# Side-chain substitutions in an antibody against a bacterial ABM domain protein

Our target is an ABM domain-containing protein from bacteria, and this sequence may be just one domain of it: MTSALIARYHVVPGNAARVEDALRAMAERVKADEPACLIYNANVDPDNENLYCLYEVYTDEDAVAAHRETPHFKEFIESIIVPVLEKRERELYRQVIG

The site we are looking at spans helices, strands and a connecting loop, and it mixes charged side chains with hydrophobic ones.

The binder is an antibody Fv, and we begin from these heavy and light chains: VH: QVQLVQSGAEVKKPGASVKVSCKASGYVFTTFDINWMRQAPGQGLEWMGWINTNSGDTTYADKFQGRVTFTLDTSISTAYMELSRLRSDDTAVYYCARELKWFDGYLDYWGQGTLVTVSS VL: DVVMTQSPLSLPVTLGQPASISCRSSQSLRKPNFFIELHWYLQKPGQSPQLLIYLVSQRASGVPDRFSGSGSGTDFTLKISRVEAEDVGVYYCMQSSNEPYTFGQGTKLEIK

Here is the predicted structure of the unmutated complex.
Amino acid sequence: MTSALIARYHVVPGNAARVEDALRAMAERVKADEPACLIYNANVDPDNENLYCLYEVYTDEDAVAAHRETPHFKEFIESIIVPVLEKRERELYRQVIG
Amino acid sequence: QVQLVQSGAEVKKPGASVKVSCKASGYVFTTFDINWMRQAPGQGLEWMGWINTNSGDTTYADKFQGRVTFTLDTSISTAYMELSRLRSDDTAVYYCARELKWFDGYLDYWGQGTLVTVSS
Amino acid sequence: DVVMTQSPLSLPVTLGQPASISCRSSQSLRKPNFFIELHWYLQKPGQSPQLLIYLVSQRASGVPDRFSGSGSGTDFTLKISRVEAEDVGVYYCMQSSNEPYTFGQGTKLEIK
Repeated sequence: MTSALIARYHVVPGNAARVEDALRAMAERVKADEPACLIYNANVDPDNENLYCLYEVYTDEDAVAAHRETPHFKEFIESIIVPVLEKRERELYRQVIG
Repeated sequence: QVQLVQSGAEVKKPGASVKVSCKASGYVFTTFDINWMRQAPGQGLEWMGWINTNSGDTTYADKFQGRVTFTLDTSISTAYMELSRLRSDDTAVYYCARELKWFDGYLDYWGQGTLVTVSS
Repeated sequence: DVVMTQSPLSLPVTLGQPASISCRSSQSLRKPNFFIELHWYLQKPGQSPQLLIYLVSQRASGVPDRFSGSGSGTDFTLKISRVEAEDVGVYYCMQSSNEPYTFGQGTKLEIK
């Protein structure tokens, strides 16, 4: 069942450029290696340079699990981004119109 | 690759304290928080609490409040659990396990366990 | 505290046959717009627990596809389509939707 994921990354001030570079590299790898990830968009709050919003769409929940196990998830999300977050929020939706 | 290696078995008398170490390797230590569980002989698993590996902030299960302290030495990627005023019913295997920060609360790698025996 | 109740507590199974383990929470684990944080662990004889299923139905890395999880709200099930000798051990469900995290009592699976 197609799932939409919205995640908000609250970046520790001073780390936004590093996070954005990692997200750019991450998005390239997702596009190349994860055909079950239909959309992977990283956005920044125009009024808060340290707040990123990820909009992600997957073909099913198994694709969400597979995404978390990829080498690029470990390389960019686990090793670079998570250590410099103040917090991460997320919401999961079932896609009904897409 | 990913490992959580705990300190060796301990034998303690009632009223003493014990400090168990959990050394992490194979990953960036601050990417994951550390949870502590215990398992009395022949019994199930019991969650004791967790520690944020960046801030050192802790949450303790109410049952252990006032007797347990979690600490860190991030320079050697190690978490510690100290339990004080030991009683015979604190005899258990104690486990550490990691939880990816900001994700959904599952414990993907566990230490090998540390047996703590409390007897007179 | 959320109480997790497993059934059965002892599960003798013939090799090659299916097995099913039930886990029930004392309150709904459903949170609006969030994953249900219900996980399964296997503790093989003499070993630490290992993650088997997370978020109700997601197999951990390296877990065979004969293991599956399902459920919603308060009622969750772990199924093994064909039990193998290596599946022997104690199965625990755990919820992490509410602190304290709580485990079921465990289900001991044995080959009869």

Numbering runs sequentially along each chain rather than by an antibody convention. I call binder residues heavy or light, and all others belong to the target. Each step makes one substitution in the template, meaning the best design so far. However plausible they seem, all structures and binding outcomes here are computed, not measured.

## Heavy Tyr106Leu

We start in CDR-H3, where heavy Tyr106 only grazes the target's Arg68. The Tyr106Leu variant is predicted to bind the target worse. It yields no reliable pose, and so faint an original contact does little to explain the loss.

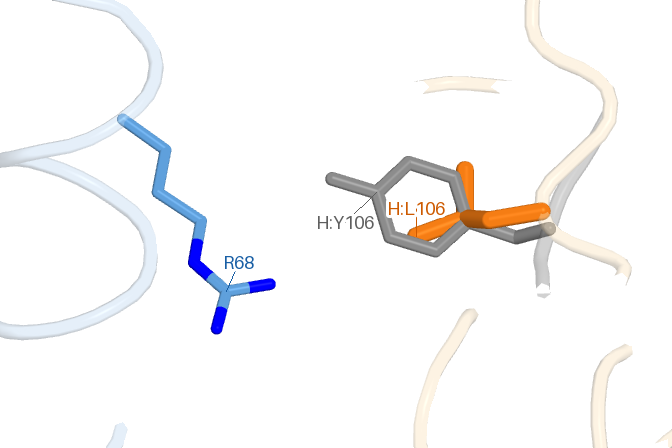
Heavy Tyr106Leu is laid onto the template's pose near target Arg68, with the old side chain gray, the new one orange and the target's residues blue. These views use one predicted model apiece and draw its polar contacts as dashes; the discussion ignores those that don't recur across predictions.

## Light Leu55Tyr

Light Leu55, in CDR-L2, also brushes Arg68. Its replacement by tyrosine is predicted to preserve affinity. The tyrosine hydrogen-bonds to Arg68, but that may only repay the cost of displacing water, and the template stays as it is.

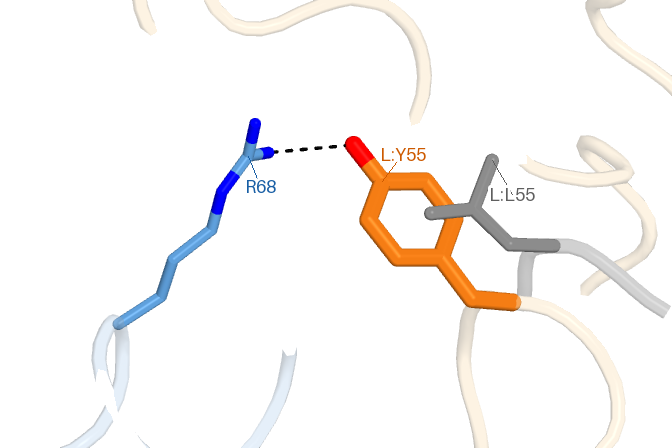
Light Leu55Tyr is shown beside target Arg68.

## Heavy Asp104Arg

Heavy Asp104, in CDR-H3, forms salt bridges with Arg68 and Arg90. With arginine here, predicted binding deteriorates relative to the template. No dependable pose emerges, presumably because the substitution removes the bridges and sets a positive charge against the target's arginines.

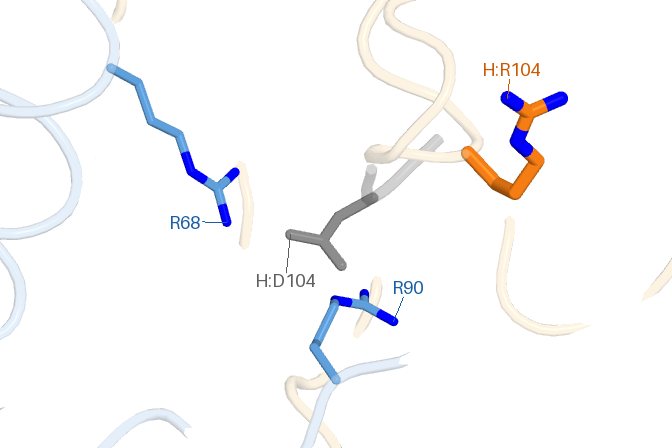
Heavy Asp104Arg is laid onto the template's pose with target Arg68 and Arg90.

## Heavy Trp102Gly

In the same loop, heavy Trp102 lies against Leu85, Glu86, Lys87 and Arg88, and its backbone hydrogen-bonds to Arg88. If it becomes glycine, we expect the antibody to bind worse. The variant cannot be placed with confidence. Glycine probably gives up a broad packing surface and loosens the loop.

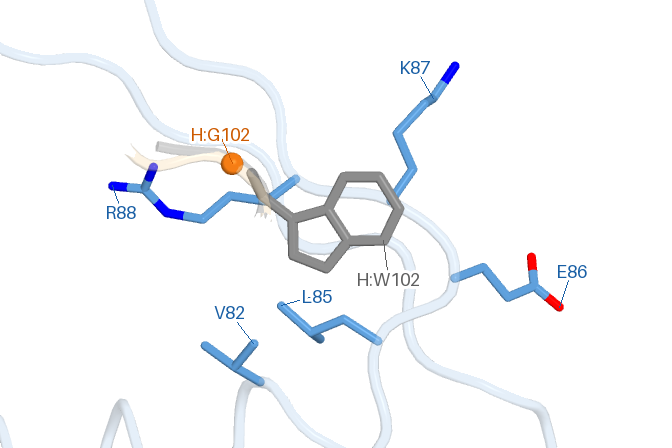
Heavy Trp102Gly appears with target Val82 and Leu85 through Arg88.

## Light Asn33Phe

Over in CDR-L1, light Asn33 rests on Glu91 and Tyr93 and shares a backbone-to-backbone hydrogen bond with Leu92. Phenylalanine is expected to make the binder neither tighter nor looser. It keeps those contacts, which may explain the tie, although heavy Phe103 leaves Arg68 and light Gln58 leaves Glu61.

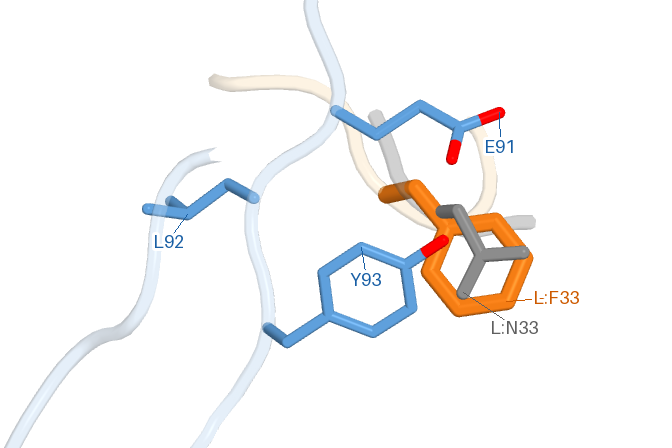
Light Asn33Phe is drawn with target Glu91, Leu92 and Tyr93.

## Light Phe35Tyr

Nearby, light Phe35 leans on Leu92, and this step adds a hydroxyl to its ring. As modelled, the Phe35Tyr variant binds about equally well. Tyrosine touches Leu5 and Arg90 as well as Leu92, but the ring common to both residues seems to do the useful work.

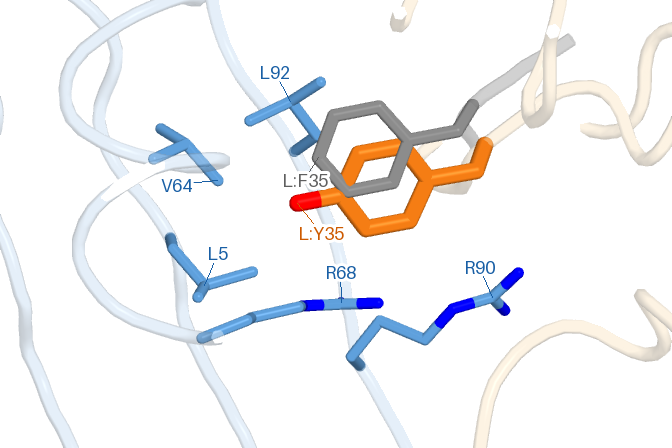
Light Phe35Tyr is shown among target Leu5, Val64, Arg68, Arg90 and Leu92.

## Light Gln58Arg

Light Gln58, in CDR-L2, sits against the helical residues Glu61 and Ala65. The arginine variant is modelled as affinity-preserving. It keeps Ala65 and engages Asp62 through a salt bridge and a hydrogen bond to that residue's backbone, while light Phe35 picks up Val64. Desolvating and ordering a long side chain may cancel the gain.

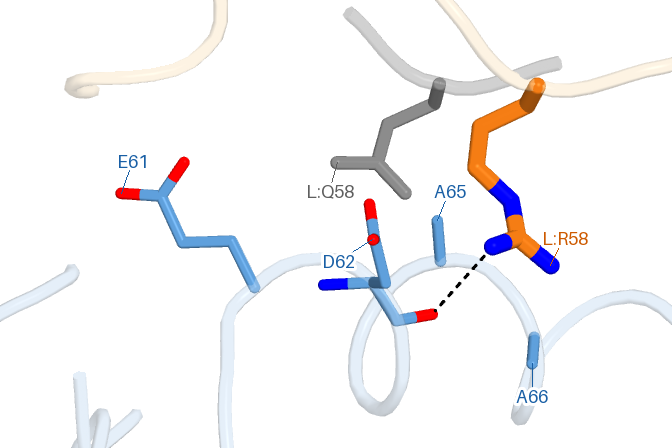
Light Gln58Arg appears with target Glu61, Asp62, Ala65 and Ala66.

## Heavy Trp102Glu

We return to heavy Trp102, lying along Leu85 through Arg88, and substitute glutamate. Relative to the template, computed binding deteriorates, and there is no trustworthy pose to inspect. Taken with glycine, this suggests that the position needs a large, mostly nonpolar surface, which a negative charge cannot replace even near Lys87 and Arg88.

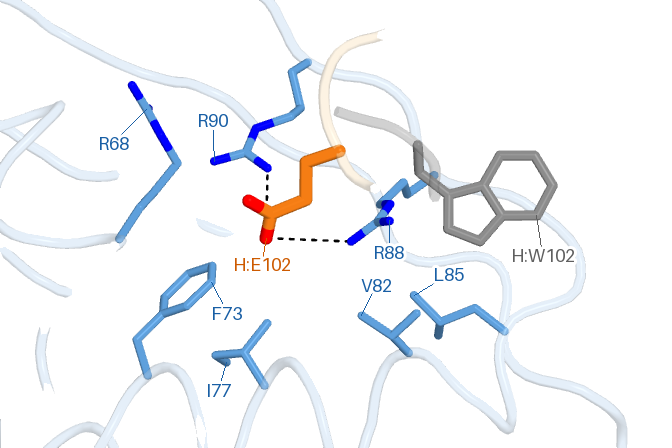
Heavy Trp102Glu is shown with target residues including Val82, Leu85, Arg88 and Arg90.

## Light Gln58Lys

The template still has light Gln58 against Glu61 and Ala65. If it becomes lysine, the antibody is expected to bind equally well. Lysine keeps Ala65 and pairs with Asp62; elsewhere, heavy Val28 meets Pro83, and light Phe35 meets Glu61 and Val64. As with arginine, a salt bridge from this position apparently brings no net benefit.

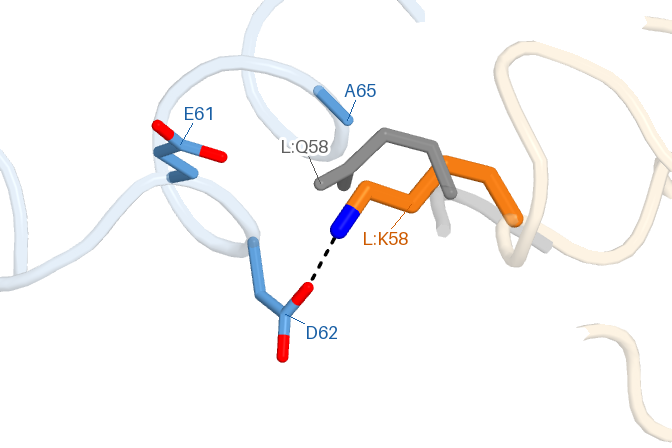
Light Gln58Lys is drawn beside target Glu61, Asp62 and Ala65.

## Light Asn33Arg

Now arginine replaces light Asn33, which touches Glu91 and Tyr93 and bonds to the Leu92 backbone. This leaves predicted binding neither tighter nor looser. The side chain lies on Leu92 and Tyr93, and light Gln58 loses Glu61. The backbone bond survives, and perhaps matters more than the side chain.

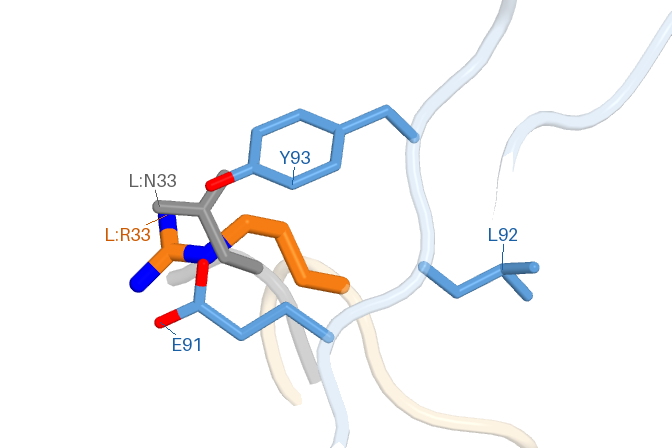
Light Asn33Arg appears with target Glu91, Leu92 and Tyr93.

## Light Asn33Gly

Glycine removes the light Asn33 side chain that rests on Glu91 and Tyr93. This variant is computed to bind about as well as the template, which remains our starting design. That packing disappears, and light Gln58 again loses Glu61, but the bond to Leu92 holds. The position seems to work through its main chain, which asparagine, phenylalanine, arginine and glycine all supply.

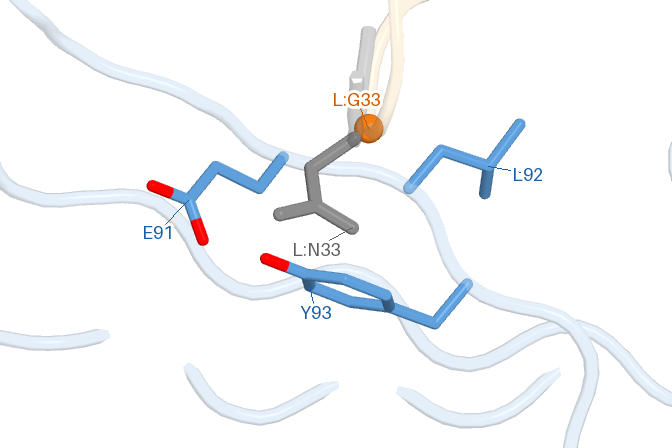
Light Asn33Gly is shown with target Glu91, Leu92 and Tyr93.

## Light Ser57Lys

Light Ser57, in CDR-L2, makes only glancing contact with Glu61. The lysine variant is predicted to enhance affinity, and it becomes the template. Lysine forms a salt bridge with Asp62, light Gln58 trades its Glu61 contact for a hydrogen bond to Asp62, and heavy Trp102 gains Val82. A charge here may help because it leaves the neighbouring glutamine available to engage the same aspartate.

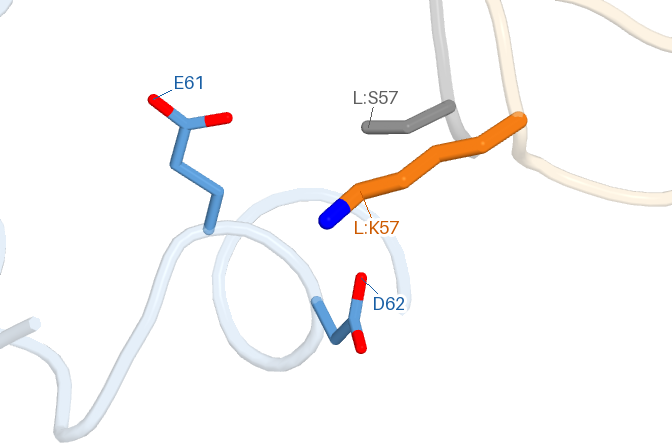
Light Ser57Lys is drawn with target Glu61 and Asp62.

## Heavy Thr31Leu

In CDR-H1, heavy Thr31 nestles against Glu78 and Val82 and hydrogen-bonds to the Glu78 backbone. With leucine, predicted binding deteriorates sharply, so the template keeps threonine. No convincing pose results, and my inference is that leucine is too bulky for this close approach.

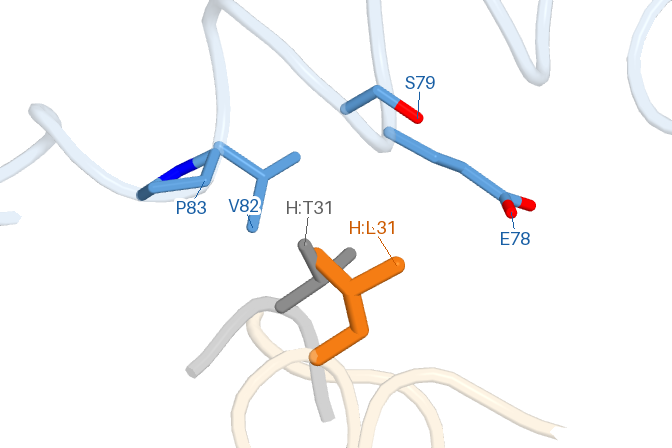
Heavy Thr31Leu appears among target Glu78, Ser79, Val82 and Pro83.

## Heavy Phe103Trp

Heavy Phe103, in CDR-H3, contacts Arg68, Phe73 and Arg88. If it becomes tryptophan, the antibody is expected to bind better, so we carry this forward alongside light Lys57. Tryptophan keeps Phe73 and Arg88, adds Ile77 and Val82, and leaves Arg68, which heavy Tyr106 now packs against and hydrogen-bonds to. The larger ring plausibly fills this hydrophobic patch more completely.

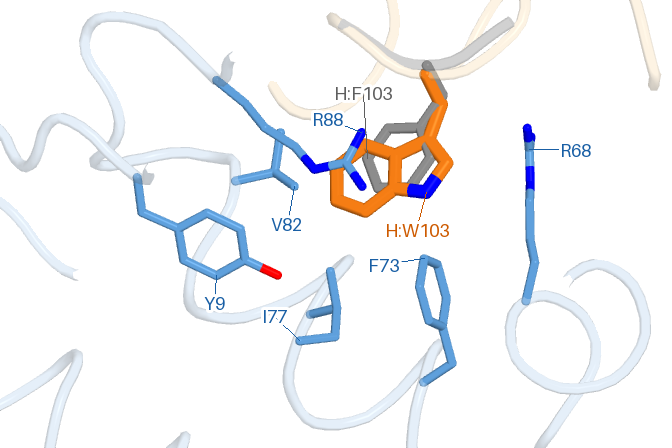
Heavy Phe103Trp is shown with target Tyr9, Arg68, Phe73, Ile77, Val82 and Arg88.

## Heavy Thr31Ala

Back at heavy Thr31, with its hydrogen bond to Glu78 and its contacts with Glu78 and Val82, the substitution is alanine. This is predicted to make a tighter binder, and it joins the template. The hydrogen bond goes, but alanine settles on Val82 and Pro83, and heavy Leu100 reaches Glu78. Given the leucine result, a close fit seems worth more here than the bond.

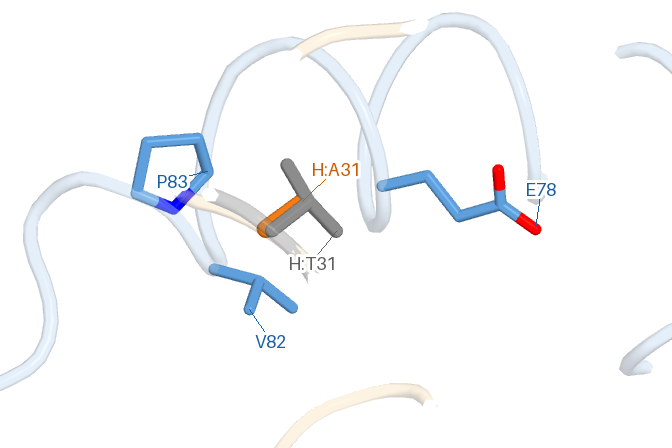
Heavy Thr31Ala is drawn beside target Glu78, Val82 and Pro83.

## Light Tyr54Ile

Light Tyr54 is a framework residue that hydrogen-bonds to Glu69. The Tyr54Ile variant is predicted to bind worse, so tyrosine stays. Isoleucine has no hydroxyl and merely skims Arg68. Elsewhere, heavy Asn54 loses its bond to the Pro83 backbone, light Asn33 its bond to Leu92, and heavy Leu100 its contact with Glu78.

In exchange, heavy Trp102 bonds to the Leu85 backbone, heavy Trp103 meets Tyr9, and light Phe35 meets Leu5. Such scattered changes suggest that the tyrosine helps orient the whole antibody.

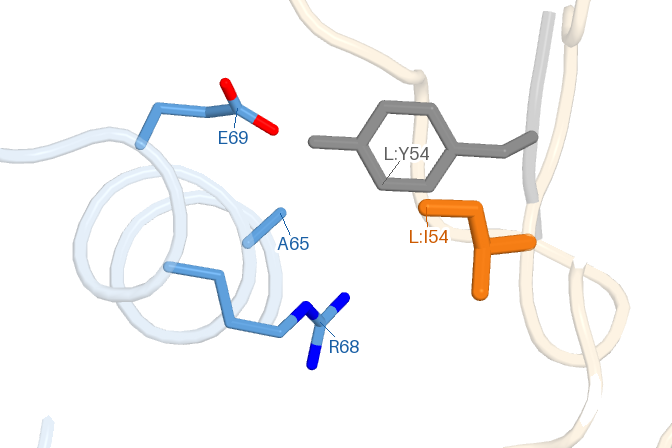
Light Tyr54Ile appears with target Ala65, Arg68 and Glu69.

## Heavy Leu100Asp

Heavy Leu100, in CDR-H3, sits among Arg68, Phe73, Glu78 and Val82. The aspartate variant is predicted to lower affinity greatly, and it is set aside. Aspartate forms a salt bridge with Arg68 but loses leucine's packing. Heavy Trp102 trades Leu85 and Glu86 for Tyr9 and Phe73, heavy Ala31 loses Pro83, and the heavy Lys101 backbone bonds to Arg88. Burying a negative charge beside hydrophobic residues and Glu78 probably costs far more than the bridge returns.

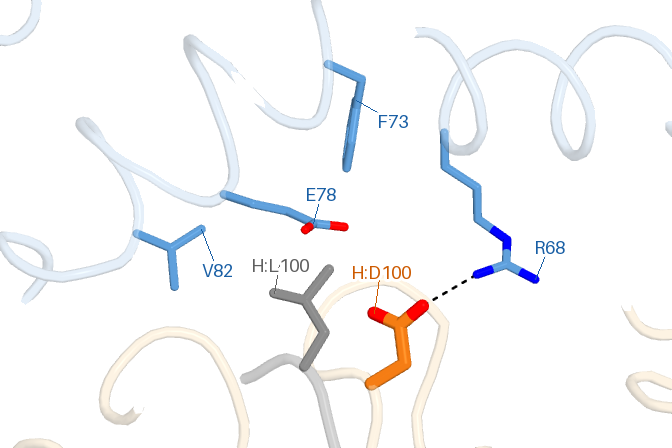
Heavy Leu100Asp is shown among target Arg68, Phe73, Glu78 and Val82.

## The resulting design

The best design overall combines light Ser57Lys, heavy Phe103Trp and heavy Thr31Ala. It has a confidently modelled interface and is predicted to bind far better than the start.

Here is its sequence: VH: QVQLVQSGAEVKKPGASVKVSCKASGYVFTAFDINWMRQAPGQGLEWMGWINTNSGDTTYADKFQGRVTFTLDTSISTAYMELSRLRSDDTAVYYCARELKWWDGYLDYWGQGTLVTVSS VL: DVVMTQSPLSLPVTLGQPASISCRSSQSLRKPNFFIELHWYLQKPGQSPQLLIYLVKQRASGVPDRFSGSGSGTDFTLKISRVEAEDVGVYYCMQSSNEPYTFGQGTKLEIK

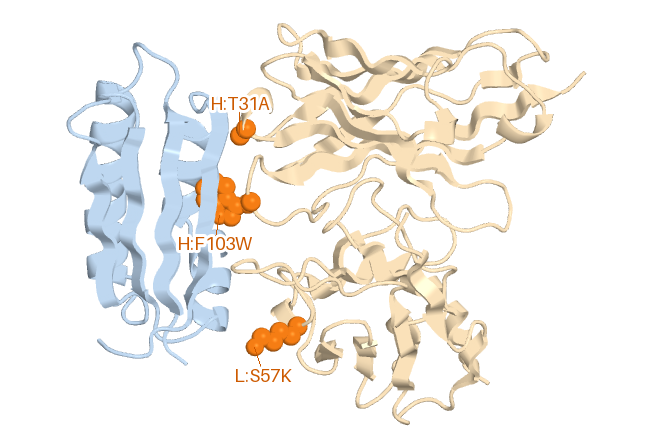
The whole final complex shows the target in pale blue, the binder in pale orange and the side chains that differ from the start as orange spheres.

## What this target wants from a binder

The predictions favor a hydrophobic core in CDR-H3: heavy Leu100 and heavy Trp103 against the target's Phe73 and Val82, and heavy Trp102 along Leu85 through Arg88. Beside it, heavy position 31 does best with a small side chain that fits against Val82 and Pro83.

Around that core, they favor well-placed polar partners: heavy Asp104 for Arg90, heavy Tyr106 for Arg68, and light Tyr54 for Glu69. Lysine is preferred to serine at light position 57, near Asp62, although its salt bridge is not among the final model's contacts. Light position 33 tolerates very different side chains while its backbone pairs with Leu92, light position 35 accepts either aromatic residue tried, and light position 58 gains nothing evident from a positive charge.

What the predictions disfavor is crowding heavy position 31, stripping bulk from the core or putting acids into it, reversing the charge that faces the target's arginines, and swapping heavy Tyr106 or light Tyr54 for aliphatic residues. At this site, they reward a new salt bridge only when the hydrophobic fit is preserved, and even then not from every position.